# Mutating an antibody Fv against a Bordetella type III secretion chaperone

The starting design is an antibody Fv modelled against a type III secretion system chaperone from Bordetella. Its CDR-H3 pairs with a target strand, CDR-H1 and CDR-H2 rest against a helix, and CDR-L3 meets the turn that follows the strand.

Target sequence: MKFEEFLVALKLDQRLDLADAVKAGACSIEFDNRITINIEYDKVQAVAQVYCIAGRAPTVQRDAFFAMLLQAHMFGTATDGCMFGFAPQNEEIILFKTISLGELDTATAIKQLESVVNQSIRWTAYLPELLDDWEKKIAHAALSMAPTMMNVRN

Starting design: VH: EVQLVESGGGLVQPGGSLRLSCAASGFTYSMYFIHWVRQAPGKGLEWVASIYLSGDITYYADSVKGRFTISADTSKNTAYLQMNSLRAEDTAVYYCARYGMRILGTSSDSKAYWGQGTLVTVSS VL: DIQMTQSPSSLSASVGDRVTITCRASQSIGNGLAWYQQKPGKAPKLLIYSASSLQSGVPSRFSGSRSGTDFTLTISSLQPEDFATYYCQQLYRYSFGWTFGQGTKVEIK

The predicted pose of the binder on its target:
């Protein structure tokens, strides 16, 4: 299906002029007045990149954090087929899926978008809580080992 | 168009139970939250609980944790609030509410949808 | 866990007056704040979203602003239909749900 057809199929709550989004090949959809889903269309490959900013990377133990994200999206089992990316400019964690619009009917394309929205809500809620616990867990683990070897970090 | 309808309110004794329903219509997909907000007579708005219908993700106010359970039937676009161990301070009009989807950078607005409310009275 | 402290709790004003209502968040919420109007026996009505964006169909005499964690609703020239109770609402984090300010009742002087 074409990008404009995909946007029309969303049946947004209000009638909208989609001309600018179609011309740009991109739009951002806000859910519950706080969750933003970004869509960028590649006309040459006939794919939509659908993504959210799920959080920011921690300042400590980043290797363990990135390993956890890689494990979580392996074969899509904890992410319903979504993947993690890292945008280093703002140190942002991107949750995304590539939707092959050129190969899909409307119902299937919308189901894939729904999967991205569902996972975006889960991971946007989870990552900030994990990161608060992450620093606390790292500090707690360091304190538990302090009599033997480790310096406390923060 | 988009409508939210609450039902299930009534009179109940302290320690009793009641189940509220929020039926949503005019939506095509389950990619949204339903929120319960209550208002005691002469008092302000108090958020109670929220559910994301498609993913079954729930949140509760501290005042109701352990007593209230929010759930959903996505095939009916309906959210439920099971209220157990009811207390006099739970007496309120209960609203369900939702924000709509919008496209940023257009003339679209962040539409808010509220039901008309259902009265719950907890009294001996 | 975010507290919203709204002030004043009530005020009396005349038609044509400029009215200002303030809401303070206990921590940073960015622009994740909405303003609601409620009349007796009615559901709340959204006026302002994202701190300063005016909802369609809401008169331009209503405006919202932010300075850090301080948020302000202003009615530039109060009209008879504006006598109501006003609430701020935070929308920053799903894990804390919604949080409302205590409300501000605007009454006829």
């Amino acid at each position: 299906m074409k990008f404009e057809e995909f946007l029309v199929a969303l049946k947004l709550d209000q009638r909208l002029d989609l001309a600018d989004a179609v011309k740009a090949g991109a739009c951002s959809i806000e859910f519950d007045n706080r969750i933003t889903i970004n869509i960028e269309y590649d006309k040459v490959q006939a794919v939509a990149q659908v993504y959210c900013i799920a959080g920011r990377a921690p300042t400590v133990q980043r290797d363990a954090f990135f390993a956890m994200l890689l494990q979580a999206h392996m074969f899509g089992t904890a992410t319903d087929g979504c993947m993690f990316g890292f945008a280093p400019q703002n140190e942002e964690i991107i949750l995304f899926k590539t939707i092959s619009l050129g190969e899909l009917d409307t119902a299937t394309a919308i189901k894939q978008l729904e999967s991205v929205v569902n996972q975006s809500i889960r991971w946007t809620a989870y990552l900030p809580e994990l990161l608060d616990d992450w620093e606390k867990k790292i500090a707690h683990a360091a304190l538990s080992m302090a009599p033997t070897m480790m310096n406390v970090r923060n | 168009e988009v409508q939210l309808v609450e039902s299930g309110g009534g009179l109940v004794q302290p320690g009793g139970s009641l189940r509220l329903s929020c039926a949503a219509s005019g939506f095509t997909y389950s990619m949204y939250f339903i929120h319960w907000v209550r208002q005691a007579p002469g008092k302000g708005l108090e958020w109670v609980a929220s559910i994301y219908l498609s993913g079954d993700i729930t949140y509760y106010a501290d005042s109701v944790k352990g007593r209230f359970t929010i759930s959903a039937d996505t095939s009916k676009n309906t959210a439920y609030l099971q209220m157990n161990s009811l207390r006099a301070e739970d007496t309120a009009v209960y609203y369900c509410a939702r924000y709509g989807m919008r496209i940023l950078g257009t003339s679209s607005d962040s539409k808010a949808y509220w039901g008309q409310g259902t009265l719950v009275t907890v009294s001996s | 866990d975010i507290q919203m402290t709204q002030s004043p709790s009530s005020l009396s004003a005349s038609v044509g007056d400029r009215v200002t209502i303030t809401c303070r968040a206990s921590q940073s919420i960015g622009n994740g704040l909405a303003w609601y109007q409620q009349k007796p026996g009615k559901a709340p009505k959204l006026l302002i979203y994202s701190a300063s964006s005016l909802q369609s169909g809401v008169p331009s005499r209503f405006s919202g602003s932010r300075s850090g964690t301080d948020f302000t609703l202003t009615i530039s020239s109060l009209q008879p239909e504006d006598f109501a109770t006003y609430y701020c609402q935070q929308l920053y984090r799903y894990s804390f749900g919604w949080t409302f300010g205590q409300g501000t009742k605007v009454e006829i002087k």

Numbering is sequential along each chain. Heavy-chain R102 and L104 make backbone hydrogen bonds with target E30 and S28, while heavy-chain M101 lies against target L12, I29 and F31. Heavy-chain M31, F33, Y52 and I57 cover the target helix from E114 to R122.

All structures are computed, and every statement about binding comes from a prediction of the interface, not from measurement.

## Heavy-chain Y52N/G55A

Heavy-chain Y52 rests on target N118 and I121 and hydrogen-bonds to N118, while heavy-chain G55 has no stable contact. With asparagine and alanine in their places, the candidate comes out behind the starting design in the prediction. The alanine reaches target N118, but the asparagine only grazes the helix. Lost cover over the hydrophobic target I121 is a likely cost.

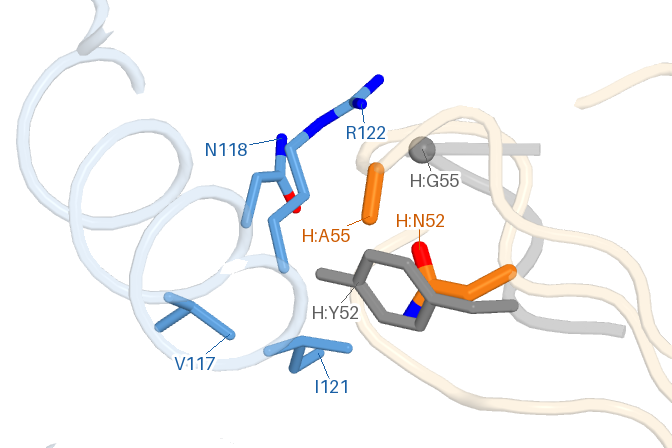
Heavy-chain Y52N/G55A beside target V117, N118, I121 and R122, with old side chains gray, new ones orange and target residues blue. The close-ups each come from a single predicted structure, whose polar contacts are dashed; the text goes by what most predictions agree on, which may be fewer bonds.

## Heavy-chain Y52M and light-chain G97T

Methionine replaces the same tyrosine, and threonine replaces light-chain G97, which brushes target R34. Predicted binding is about the same, and the starting design stays. The methionine keeps contact with target I121 without bonding to N118, and the threonine backbone bonds to target R34. A long nonpolar side chain seems able to stand in for the ring.

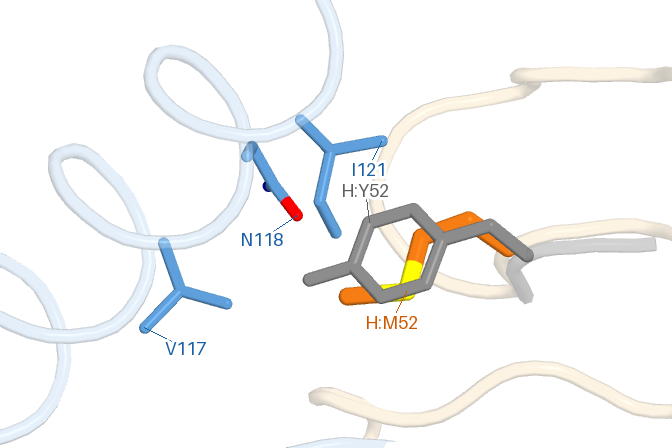
Heavy-chain Y52M with target V117, N118 and I121.

## Heavy-chain S108P and light-chain L91F

Heavy-chain S108 touches target L16, and light-chain L91 lies against target N33 and R34. Proline and phenylalanine at these sites leave the candidate level in the prediction, and neither is kept. The phenylalanine makes the same contacts as leucine. The proline leaves target L16 and heavy-chain D109 loses its bond to target Q14, suggesting that this stretch of CDR-H3 contributes little.

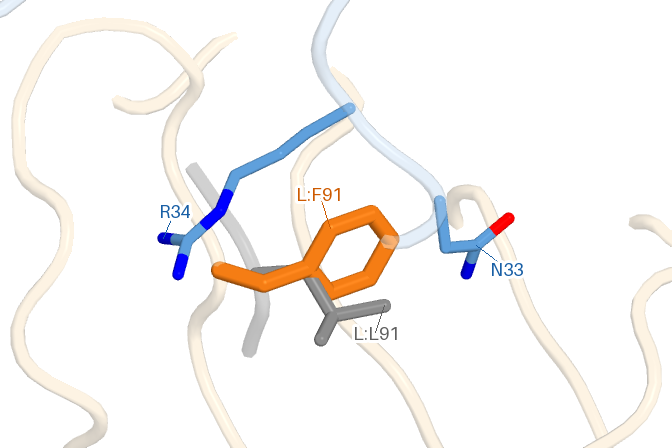
Light-chain L91F with target N33 and R34.

## Heavy-chain T28F and light-chain L91Y

Aromatic residues replace heavy-chain T28, which contacts target K11, and light-chain L91, beside target N33 and R34. The modelled interface is about as good as before, so the starting design remains. Both rings keep the old partners, and the tyrosine adds a backbone hydrogen bond to target R34. Light-chain R93 also gains a salt bridge with target D132, yet these additions bring no evident net benefit.

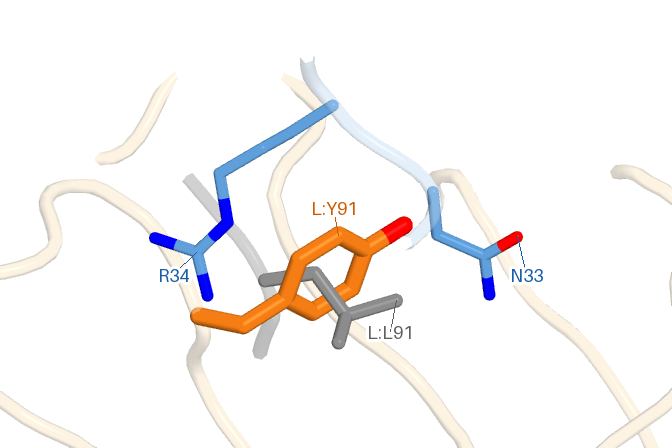
Light-chain L91Y with target N33 and R34.

## Heavy-chain G55S and light-chain R93G

Heavy-chain G55, which lacks a steady partner, becomes serine, and light-chain R93, which skims target R34, becomes glycine. The pair is predicted to weaken binding. Both new residues make only marginal contact, and heavy-chain S110 loses its hydrogen bond to target N33. The contacts explain little here, though removing one glycine and adding another may alter loop shape.

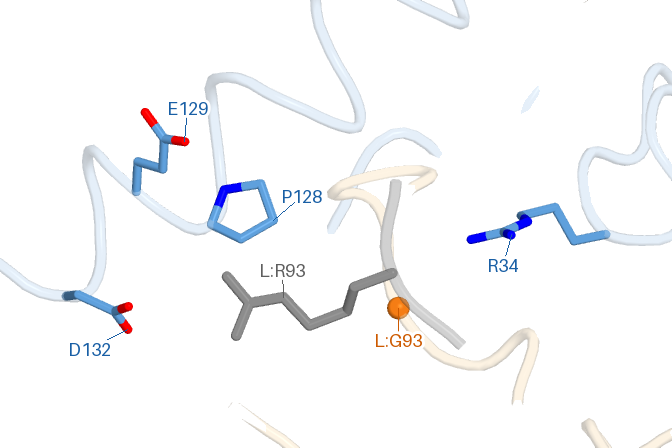
Light-chain R93G with target R34, P128, E129 and D132.

## Heavy-chain Y52T/S110G

This candidate shortens heavy-chain Y52, which covers target N118 and I121, and removes the hydroxyl of heavy-chain S110, which bonds to target N33. The modelled interface deteriorates. The threonine scarcely reaches target N118, the glycine has no stable contact, and heavy-chain L104 slips off target E30. As with asparagine, a short residue at heavy-chain position 52 probably leaves the helix poorly covered.

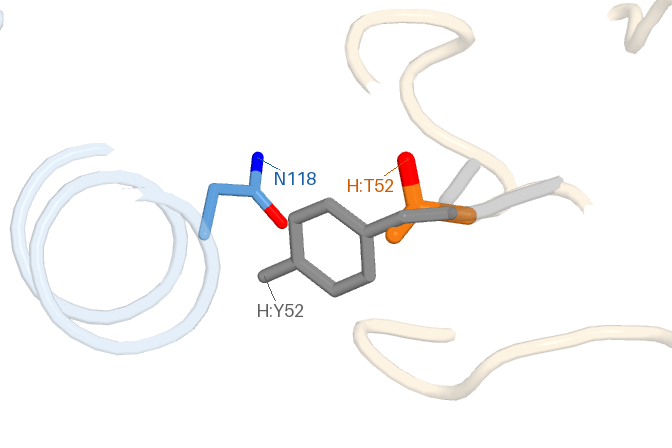
Heavy-chain Y52T near target N118, with the old binder laid onto the new pose.

## Heavy-chain S54Y/M101N

Tyrosine replaces heavy-chain S54, at the fringe of target E114 and N118, and asparagine replaces heavy-chain M101, among target L12, I29 and F31. The candidate comes out far behind in the prediction. It cannot be placed reliably on the target, so its contacts are unknown. A polar amide may suit the hydrophobic patch poorly, the tyrosine may crowd the helix, or both.

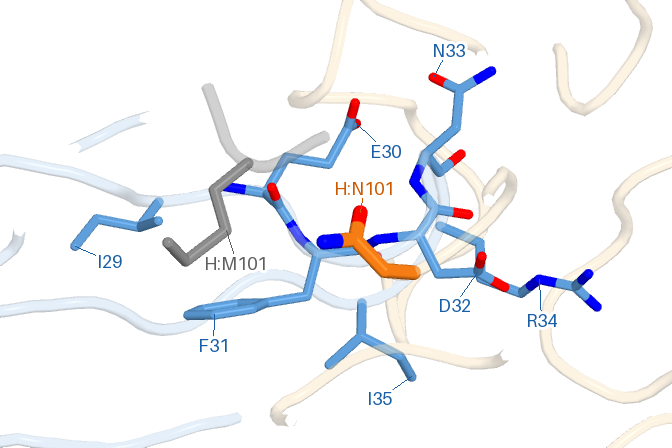
Heavy-chain M101N near target I29 through I35, with the variant laid onto the earlier design's pose.

## Heavy-chain Y52F and light-chain S95N

Heavy-chain Y52, on target N118 and I121, gives up its hydroxyl, and light-chain S95, which has no steady contact, becomes asparagine. These mutations are predicted to strengthen binding, and the candidate becomes the best design so far.

The phenylalanine lies on target V117 and I121, while target N118 gains a backbone hydrogen bond from heavy-chain G55 and contact with heavy-chain I57. The new asparagine only brushes target R34. A fully nonpolar ring plausibly fits this helix face better, although the two mutations cannot be separated.

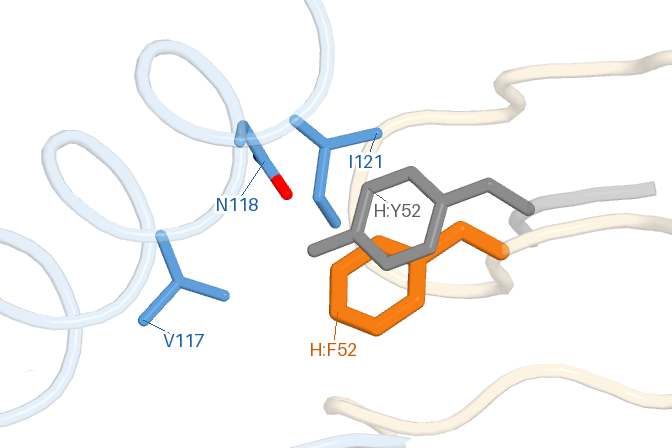
Heavy-chain Y52F with target V117, N118 and I121.

## Heavy-chain I57L/L104Y

Heavy-chain I57 now contacts target N118, I121 and R122, and heavy-chain L104 lies across target S28 and E30. Changing them to leucine and tyrosine puts the candidate behind the best design so far in the prediction. The tyrosine preserves the strand pairing and adds hydrogen bonds to target E30 and T36. However, the leucine misses target N118, and heavy-chain G55 loses a backbone bond to target R122. The looser fit at the helix may outweigh the gains.

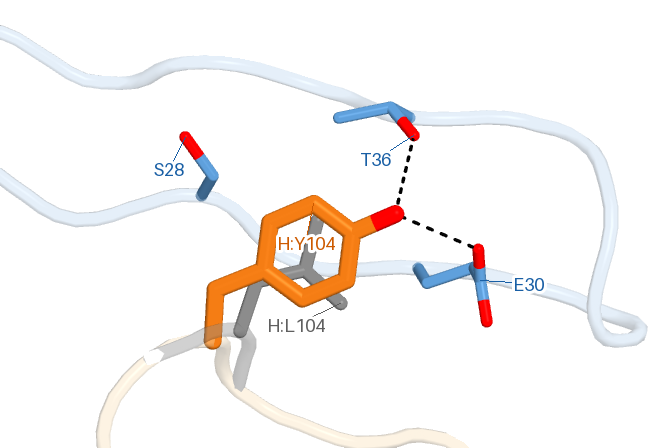
Heavy-chain L104Y with target S28, E30 and T36.

## Heavy-chain D109T and light-chain G97T

Threonine replaces both heavy-chain D109, whose backbone bonds to target Q14, and light-chain G97, which grazes target R34. Predicted binding is essentially unchanged, and neither mutation is carried forward. The bond to target Q14 persists, and the light-chain threonine bonds to target R34. Both bonds use the backbone, which may explain the apparent indifference to these side chains.

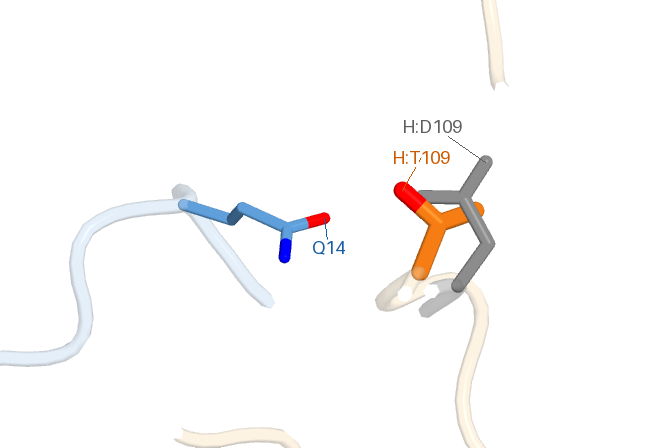
Heavy-chain D109T with target Q14.

## Heavy-chain Y29S/L53M

Heavy-chain Y29, which at this stage leans on target K11, becomes serine, and heavy-chain L53, with no stable contact, becomes methionine. The modelled interface improves, and both mutations join the best design so far.

The serine only skims target L10 and K11, and the methionine has no steady partner. Elsewhere, heavy-chain L104 reaches target T36 and the light-chain G97 backbone bonds to target R34. The local contacts do not explain the gain; the Fv may simply settle differently.

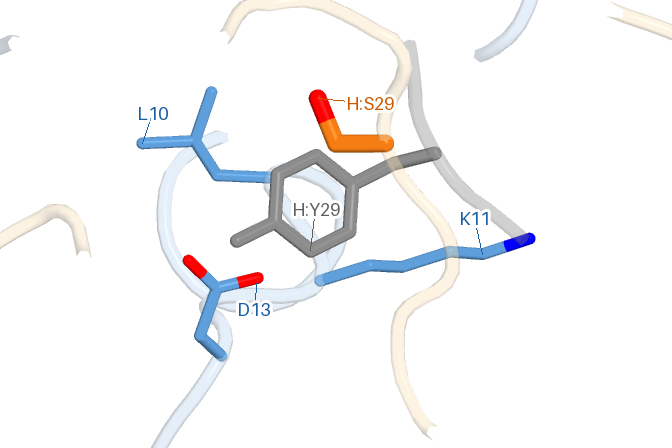
Heavy-chain Y29S with target L10, K11 and D13.

## Heavy-chain G55F/D109Q

The backbone of heavy-chain G55 now bonds to target N118 and R122, while heavy-chain D109 has no steady contact. Substituting phenylalanine and glutamine is predicted to weaken binding greatly. The ring lies on target E114 and N118, but the glycine's bonds disappear, as does one from heavy-chain S54 to target N118. The glutamine backbone bonds to target Q14. Added bulk probably keeps CDR-H2 from approaching the helix closely.

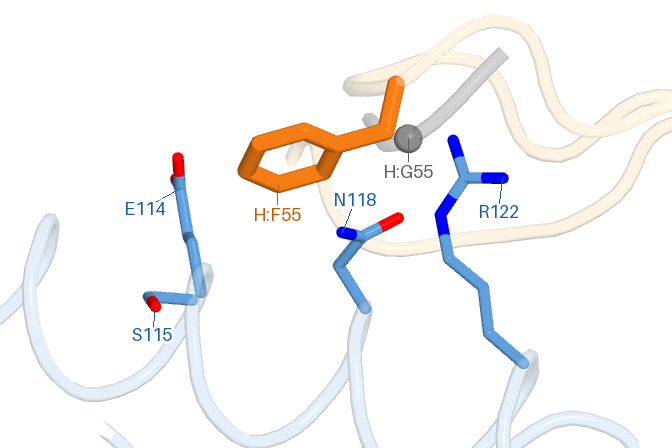
Heavy-chain G55F with target E114, S115, N118 and R122.

## Heavy-chain S54Q/G55E

Heavy-chain S54 and G55 both hydrogen-bond to target N118, and the glycine also bonds to target R122. With glutamine and glutamate there, the modelled interface deteriorates sharply. The glutamine bonds to target E114, and the glutamate bonds to target N118 and forms a salt bridge with R122. Yet the backbone bonds are gone, and heavy-chain I57 leaves target N118. Long, flexible polar side chains seem a poor exchange for a compact turn.

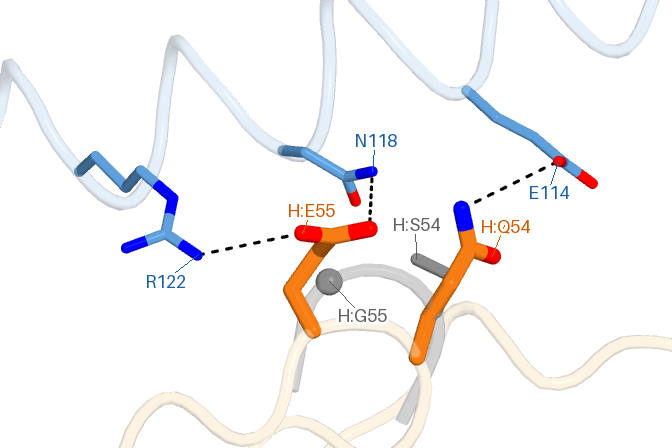
Heavy-chain S54Q/G55E with target E114, N118 and R122.

## Heavy-chain T28S/I57E

Serine replaces heavy-chain T28, beside target K11, and glutamate replaces heavy-chain I57, on target N118, I121 and R122. In the prediction, this candidate comes out behind. The serine adds a bond to the target K11 backbone, and the glutamate forms a salt bridge with target R122. As with leucine at heavy-chain position 57, contact with target N118 and the heavy-chain G55 bond to target R122 are lost, suggesting that isoleucine's shape matters more than complementary charge.

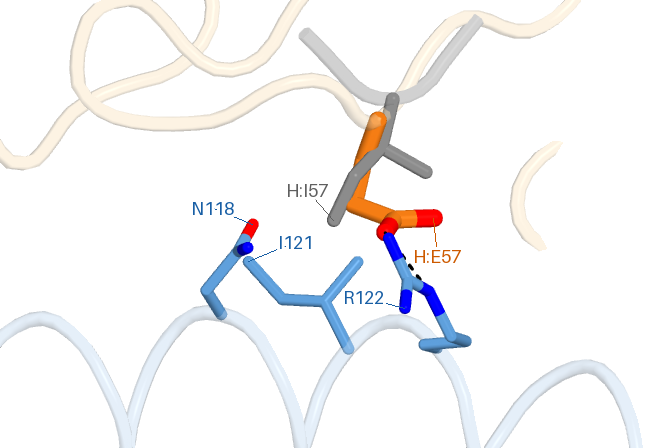
Heavy-chain I57E with target N118, I121 and R122.

## Heavy-chain Y99L/M101K

Heavy-chain Y99 rests on target D32 and N33, and heavy-chain M101 on target L12, I29 and F31. Replacing them with leucine and lysine is predicted to weaken binding. The leucine keeps the tyrosine's partners. The lysine still touches target F31 and finds hydrogen bonds with L10 and D13, but leaves L12 and I29. Those bonds probably do not repay the lost hydrophobic contact.

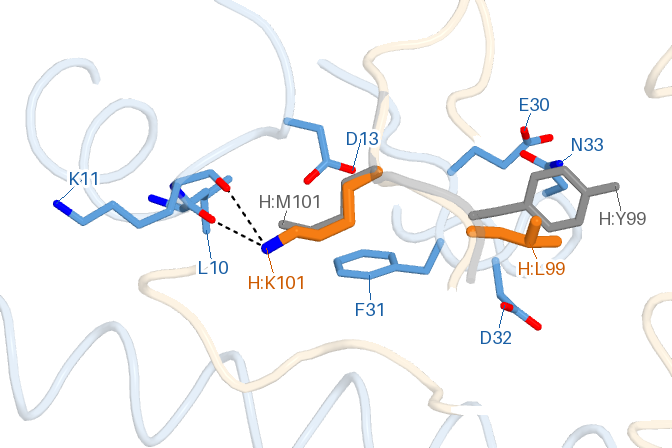
Heavy-chain Y99L/M101K with target L10, D13, F31, D32 and N33.

## Heavy-chain F52V and light-chain F96M

Valine replaces heavy-chain F52, which covers target V117, N118 and I121. Methionine replaces light-chain F96, which spans target R34, I35, I121, T124 and A125. The candidate falls behind in the prediction. The valine retains only target I121, while the methionine keeps a backbone bond to target R34 but packs against just I35 and A125. Neither appears able to cover the helix as the rings do.

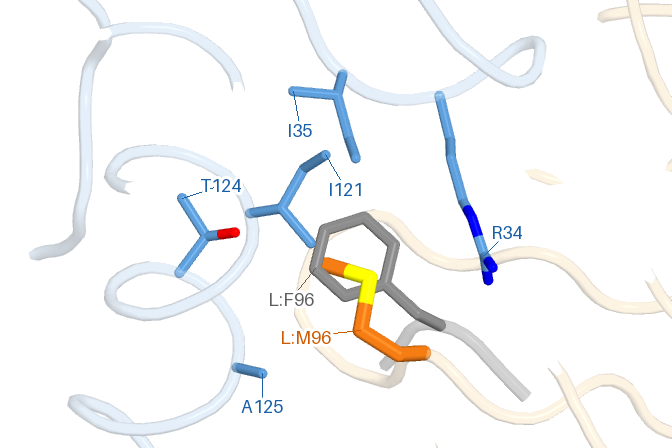
Light-chain F96M with target R34, I35, I121, T124 and A125.

## Heavy-chain Y29S/Y52F/L53M with light-chain S95N

The best design overall carries these four mutations and comes out far ahead of the starting design in the prediction, with a confidently modelled interface.

Final design: VH: EVQLVESGGGLVQPGGSLRLSCAASGFTSSMYFIHWVRQAPGKGLEWVASIFMSGDITYYADSVKGRFTISADTSKNTAYLQMNSLRAEDTAVYYCARYGMRILGTSSDSKAYWGQGTLVTVSS VL: DIQMTQSPSSLSASVGDRVTITCRASQSIGNGLAWYQQKPGKAPKLLIYSASSLQSGVPSRFSGSRSGTDFTLTISSLQPEDFATYYCQQLYRYNFGWTFGQGTKVEIK

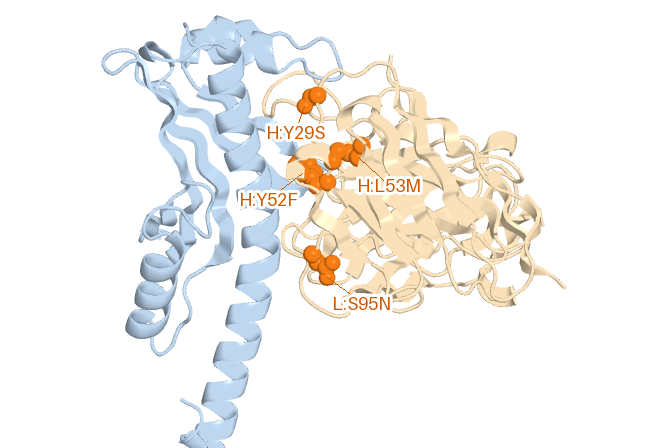
The whole final complex, with the target pale blue, the binder pale orange and side chains that differ from the start as orange spheres.

## What the predictions favor

Because mutations come in pairs, preferences at single positions are inferences. On the target helix around V117 and I121, the predictions favor broad nonpolar cover. At heavy-chain position 52, the phenylalanine candidate fares best, methionine is tolerated in place of tyrosine, and candidates with asparagine, threonine or valine fall behind. Heavy-chain M31, F33 and I57 and light-chain F96 complete that cover. Beside target N118 and R122, the predictions favor small residues, heavy-chain S54 and G55, and every candidate that enlarges either does worse.

At the target strand, they favor hydrophobic heavy-chain M101 over polar or charged replacements. The best design also retains backbone pairing through heavy-chain R102 and L104, the arginine's salt bridge with target E30, and the bond from heavy-chain H35 to target D32. Its CDR-L3 surrounds target R34 with backbone hydrogen bonds. Light-chain positions 91 and 97 appear tolerant of the changes tried, and heavy-chain position 29 needs no ring.

The changes to avoid, on these predictions, are shrinking the rings on the helix, crowding the CDR-H2 turn, and trading close hydrophobic fit for extra hydrogen bonds or salt bridges.